# Fitting a nanobody to a Clostridium HipA-domain protein

Let's begin with a tyrosine. It sits on a strand of our target, a Clostridium protein containing HipA N-terminal subdomain 1, and the loops of our starting nanobody gather around its ring.

Here is the target: MSYNQDEILWLVWKKDDKTFKVGELHRRHGKYYFKYDVKGVEKASEYNFRLLPYLPKVDAEYFREELFRSFAERIPNKEKRNIDEVLRQHGVEEYDEFELLKKTGGKSEHDNLEFVVPDELSDNL

And here is the starting binder: EVQLVESGGRLVRTGGSLRLSCAASGLTSSFYTMSWFRQAPGKEREVVADITSSIDATWHADFVKGRFTISRDNAKNTVYLQMNSLKPEDTAVYYCARKDLFSPNRPYHWGQGTQVTVSS

Modelled complex:
């Protein structure tokens, strides 16, 4: 029997055709955990990457019972008009914040951050 | 290094109860999962229950739900599996396992196992 209750996304930062793994977001039993990738942050900092406003400590392990606000802002609101169409467009059967981050990448026009599934990018950086 | 020592496995009759213990040492992370797995002869190892350190969030496999309960004593760094209403098909070696959520490789650390035998 295969067992996997830990859902993981890597947070990557893209600059000048480079991709840096800067953190990991985990969901386990409906709870959320985040940690920066210290080496990735150090490398990205050479290109002026700055830590996220509400996650100011590079060596801390963060925990919340709900999705971190900094990440929740990157996906469509559950009460958006036509949310069912948005879900269908991204192949998500029912509203699930983590799945939406996974399917959309949580991308924003204002920064170079993106969530990716582990194994989609090499982080041998 | 993380070390896990299981205890409490023994022979019990069908319908009986048993509590397994897993004492942990060498712990380094704030967020981790402790799990009980079992392996019957000729079968693959399967997860029975787990507990996550954040608020002691628990999970139990359907085949043991209502009969087995995982719990933790943080002061003793010990995780328990209370097993009630035991059946012969619960006969297996039970393993305690730990995985730190943010470990670079995220491998399970395994104990040596404790044998549970349920007789008719």

Every structure and binding effect you will meet is computed rather than measured. Numbering runs sequentially along each chain, without an antibody scheme. Mutations are always in the binder, and each trial is compared with the best design so far, the parent sequence.

## The loops around target Tyr33

In our first trial, combining Ser29 to Arg, Thr52 to Gln and Phe102 to His is predicted to be strongly unfavorable for binding. In the parent sequence, Ser29 in CDR1 hydrogen-bonds to target Glu61, Thr52 in CDR2 rests on target Tyr33, and Phe102 in CDR3 nestles among target His26, Tyr33, Phe34, Lys35 and Glu61. The mutant cannot be placed reliably, and we cannot single out a cause.

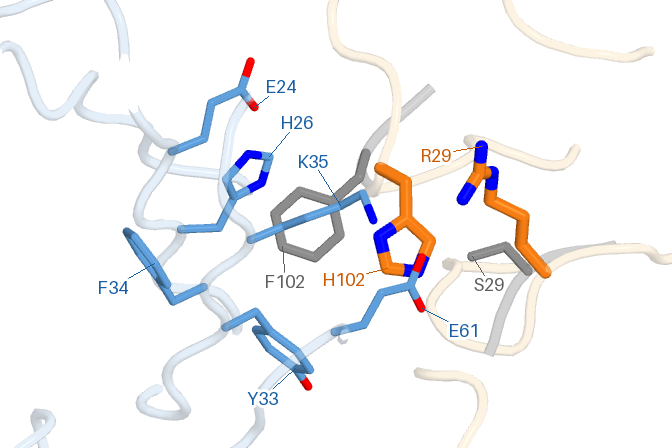
Phe102 to His and Ser29 to Arg are laid onto the parent pose near target His26, Tyr33 and Glu61, with old side chains gray, new ones orange and target residues blue. Each close-up shows one of several predicted models, with close polar atoms joined by dashes; some don't hold up in repeat predictions, and the text doesn't count them.

Predicted binding after the next mutation, Ala57 to Ser in CDR2: improved. The alanine only grazes target His29, whereas the serine lies against target Lys31. A small polar side chain plausibly suits that neighbor, and we carry Ser57 forward.

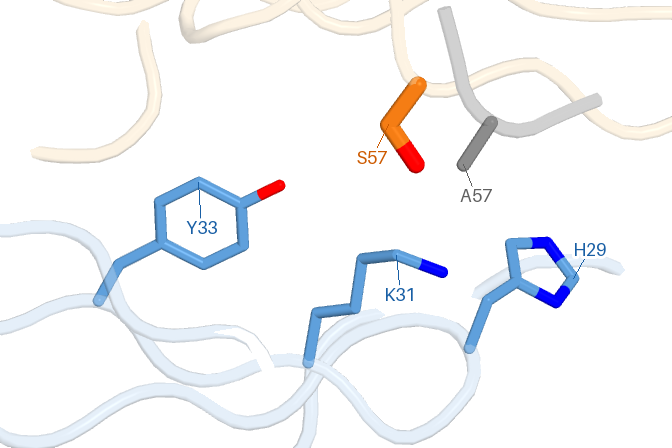
Ala57 to Ser is shown with target His29, Lys31 and Tyr33.

## Around target His29

With Trp59 to Ser, also in CDR2, the binder is expected to grip the target far worse. The tryptophan's broad ring lies against target His29, a surface serine is probably too small to cover. No dependable pose emerges.

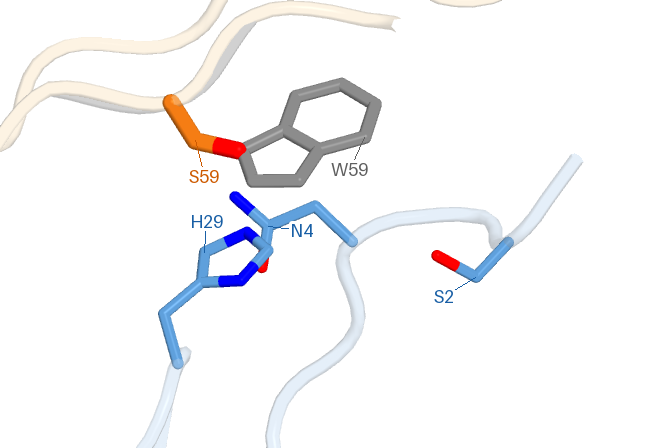
Trp59 to Ser is overlaid on the parent pose beside target Ser2, Asn4 and His29.

With Phe31 to Tyr, Trp59 to Thr and Arg106 to Val, the modelled binder may well bind far less avidly. Before mutation, Phe31 in CDR1 touches target Tyr33, Glu61 and Phe63, Trp59 covers target His29, and Arg106 in CDR3 forms a salt bridge with target Glu24. The new arrangement is uncertain. Losing the tryptophan might be enough, given the previous trial, but the other mutations could contribute.

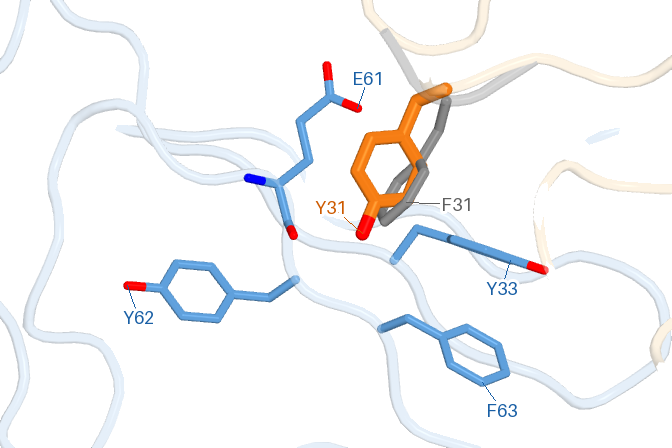
Phe31 to Tyr is superimposed on the parent pose among target Tyr33, Glu61, Tyr62 and Phe63.

## Facing target Arg28

The Asp50 to His form of the binder is predicted to grip much less tightly. This CDR2 aspartate makes a salt bridge with target Arg28. Histidine is bulkier and mostly uncharged, so it presumably cannot stand in, although we have no trustworthy pose to inspect.

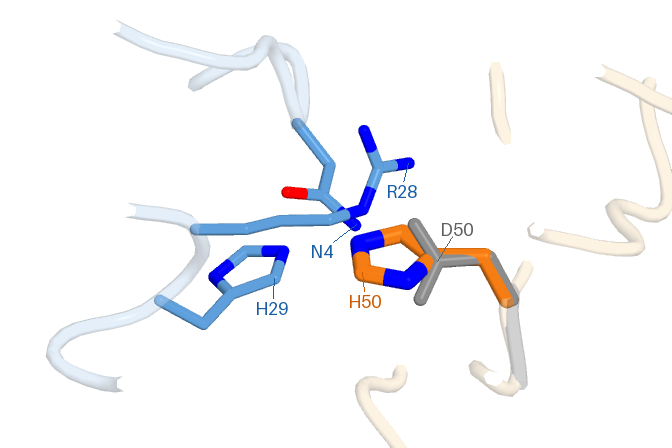
Asp50 to His is laid onto the parent pose near target Asn4, Arg28 and His29.

Over in CDR1, Thr33 to Gly is computed to be highly unfavorable for binding. The threonine both leans on target Arg28 and hydrogen-bonds to it. Glycine removes the side chain and frees the backbone, and either effect could explain why this mutant finds no convincing position.

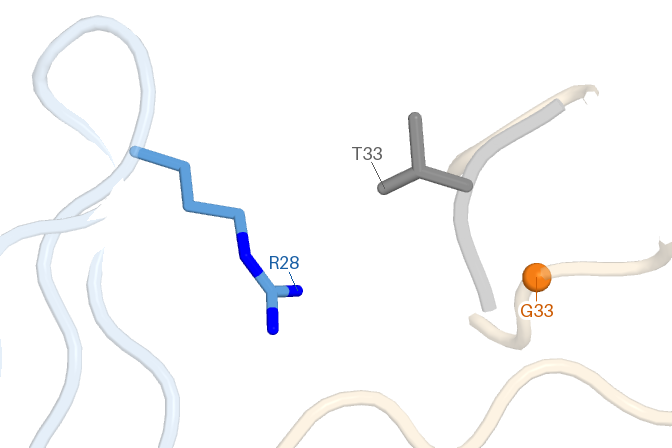
Thr33 to Gly is shown beside target Arg28.

Modelled binding after Thr33 to Tyr: reduced. The new ring still touches target Arg28 and reaches target Asp6, making a hydrogen bond there. But the pose shifts. Binder Thr52 gains a hydrogen bond to target Tyr33, while binder Ser54 and Ile55 leave target Phe63 and Glu65, respectively. The ring may simply demand too much room.

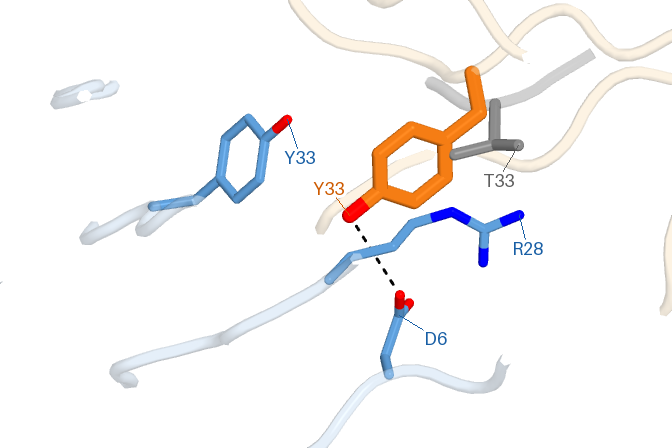
Thr33 to Tyr is shown with target Asp6, Arg28 and Tyr33.

With Thr33 to Ile, the binder is predicted to grip better. Isoleucine gives up the hydrogen bond to target Arg28 but stays against it. Again the pose shifts, with the same gain at binder Thr52 and the same losses at Ser54 and Ile55, but now binder Ser57 also hydrogen-bonds to target Lys31 and Glu65. I infer that threonine's branched shape matters more than its hydroxyl. Ile33 joins the parent sequence.

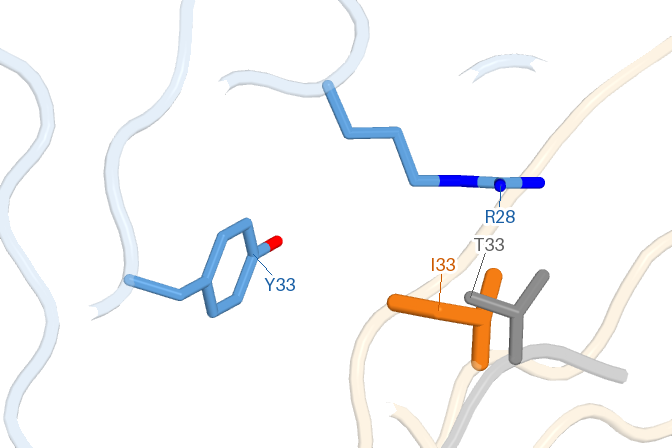
Thr33 to Ile appears beside target Arg28 and Tyr33.

With Ile33 to Phe, the prediction is that the binder binds less avidly. Either side chain contacts target Arg28, and binder Leu101 now reaches target His26. However, hydrogen bonds disappear between binder Ser57 and target Glu65, and between the backbone of binder Thr58 and target Lys31. Extra bulk in CDR1 seems to disturb CDR2.

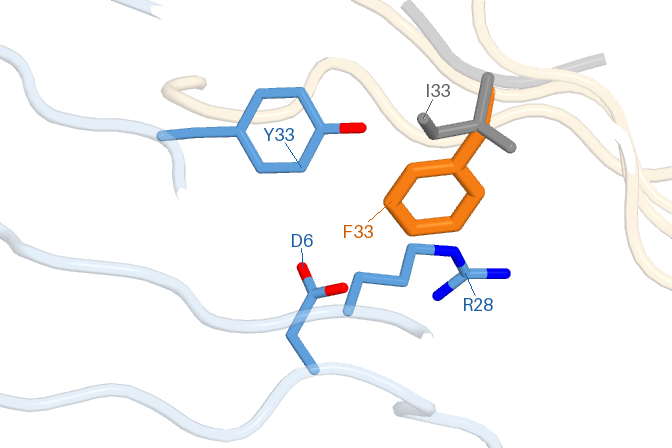
Ile33 to Phe appears with target Asp6, Arg28 and Tyr33.

The form carrying Ser30 to Gly, Phe31 to Leu and Lys99 to Leu is expected to grip more tightly. Gly30 loses the serine's hydrogen bond to target Glu61, while Leu31 preserves the phenylalanine's contacts. In CDR3, Lys99 has a hydrogen bond to target Asn4 and a salt bridge to target Asp6, but its positive charge lies close to target Arg28. Leucine gives up those bonds and settles against the arginine. Relieving repulsion is an attractive explanation, though the trial does not isolate it. We keep all three mutations.

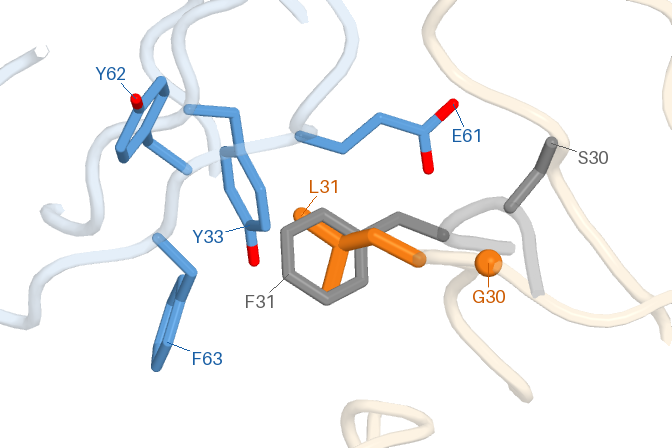
Phe31 to Leu and Ser30 to Gly are shown near target Tyr33, Glu61, Tyr62 and Phe63.

## CDR2 and target Phe63

The combination of Asp50 to Glu, Thr58 to Asp and Trp59 to Asn is predicted to be very unfavorable for binding. Glu50 retains the salt bridge to target Arg28, but position 58 loses its backbone hydrogen bond to target Lys31, and position 59 lets go of target His29. Binder Ser57 also parts from target Lys31, Phe63 and Glu65. Contacts gained by binder Thr52 and Leu101 apparently cannot make up for this stretch coming loose.

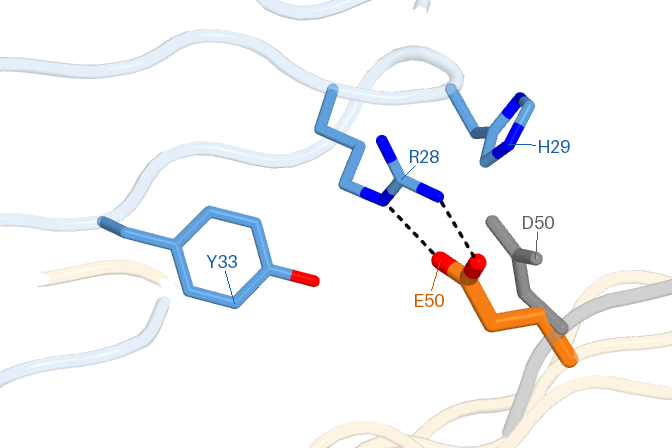
Asp50 to Glu is shown with target Arg28, His29 and Tyr33.

Computed binding after Thr52 to Val, Ile55 to Val and Pro107 to Tyr: improved. Both CDR2 positions touch target Phe63 before and after, and position 107 in CDR3 has no lasting target contact either way. The contacts do not explain this gain. All three mutations enter the parent sequence.

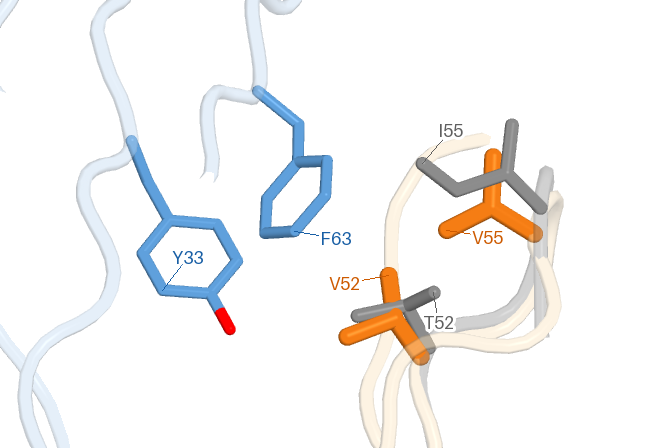
Thr52 to Val and Ile55 to Val appear beside target Tyr33 and Phe63.

## Back at target Tyr33

With Ile33 to Val, the binder is expected to grip about the same. By now the isoleucine rests on target Tyr33, and valine, similarly branched, does so too. Binder Arg106 gains a salt bridge to target Asp6 without a clear net benefit, so Ile33 stays.

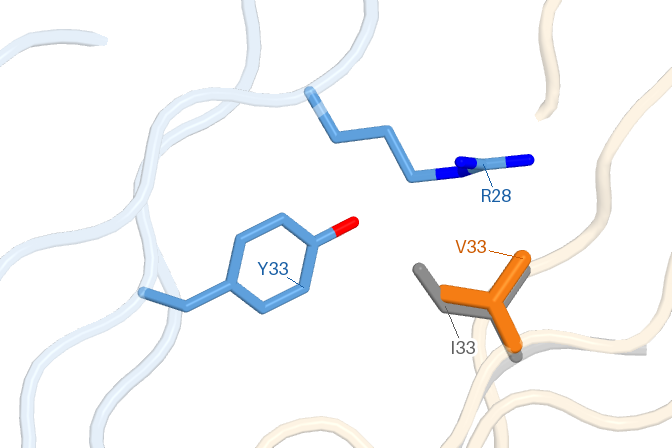
Ile33 to Val is shown with target Arg28 and Tyr33.

With Ile33 to Trp, the modelled binder may well bind far less avidly. Tryptophan keeps the contact with target Tyr33, adds a hydrogen bond to it, and reaches target Asp6 and Arg28. Meanwhile, binder Leu31 loses target Tyr33 and Phe63, and the binder's framework Val47 loses target His29. The large ring appears to win its contacts at the expense of others.

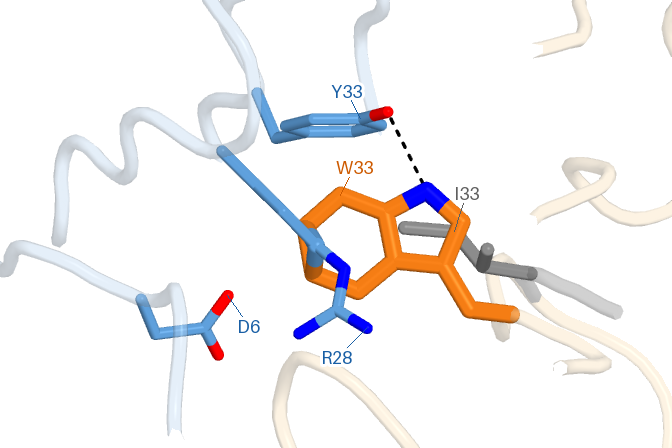
Ile33 to Trp appears among target Asp6, Arg28 and Tyr33.

The form with Leu31 to Phe, Ser57 to Ala and Phe102 to Leu is predicted to grip far less tightly. Phenylalanine at 31 is tolerated in earlier parent sequences, but alanine lacks the serine hydroxyl for bonding to target Lys31 and Glu65. Leucine at 102 removes the flat ring from the patch around target His26 and Tyr33. With no reliable pose and several mutations at once, we cannot divide the blame.

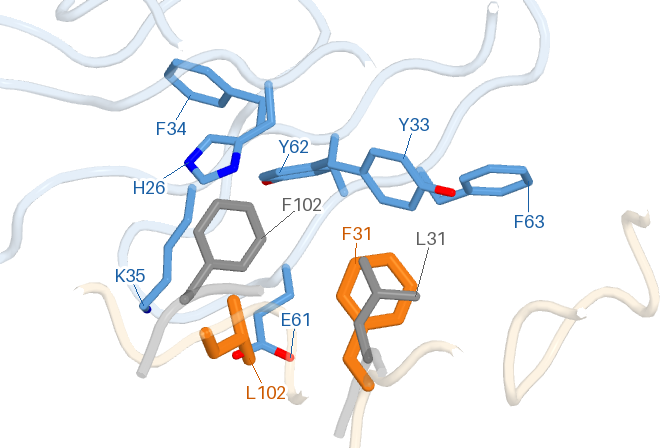
Leu31 to Phe and Phe102 to Leu are overlaid on the parent pose near target His26, Tyr33, Glu61 and Phe63.

## The whole interface

Our best design, predicted to bind far better than the start, carries Ser30 to Gly, Phe31 to Leu, Thr33 to Ile, Thr52 to Val, Ile55 to Val, Ala57 to Ser, Lys99 to Leu and Pro107 to Tyr.

Here is its sequence: EVQLVESGGRLVRTGGSLRLSCAASGLTSGLYIMSWFRQAPGKEREVVADIVSSVDSTWHADFVKGRFTISRDNAKNTVYLQMNSLKPEDTAVYYCARLDLFSPNRYYHWGQGTQVTVSS

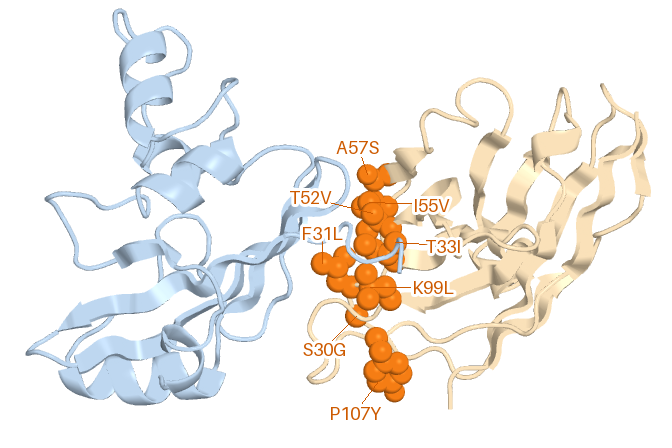
The final complex shows the target in pale blue and the binder in pale orange, with side chains that differ from the start as orange spheres.

So what does this target want? The predictions favor a binder with Asp50 pairing with target Arg28, Trp59 covering target His29, and a small hydrogen-bonding Ser57 beside target Lys31 and Glu65. At binder position 33, they favor a compact, branched hydrophobic side chain, isoleucine or valine.

Other preferences rest on grouped mutations and are less certain. These are aliphatic residues at binder positions 31, 52 and 55 around target Phe63, an uncharged Leu99 against target Arg28, and Phe102 beside target His26 and Tyr33.

The predictions argue against glycine or an aromatic ring at binder position 33, histidine at 50, and small polar replacements at 59. They also favor judging a mutation across the whole interface, because a side chain can gain contacts of its own while other parts of the binder lose theirs.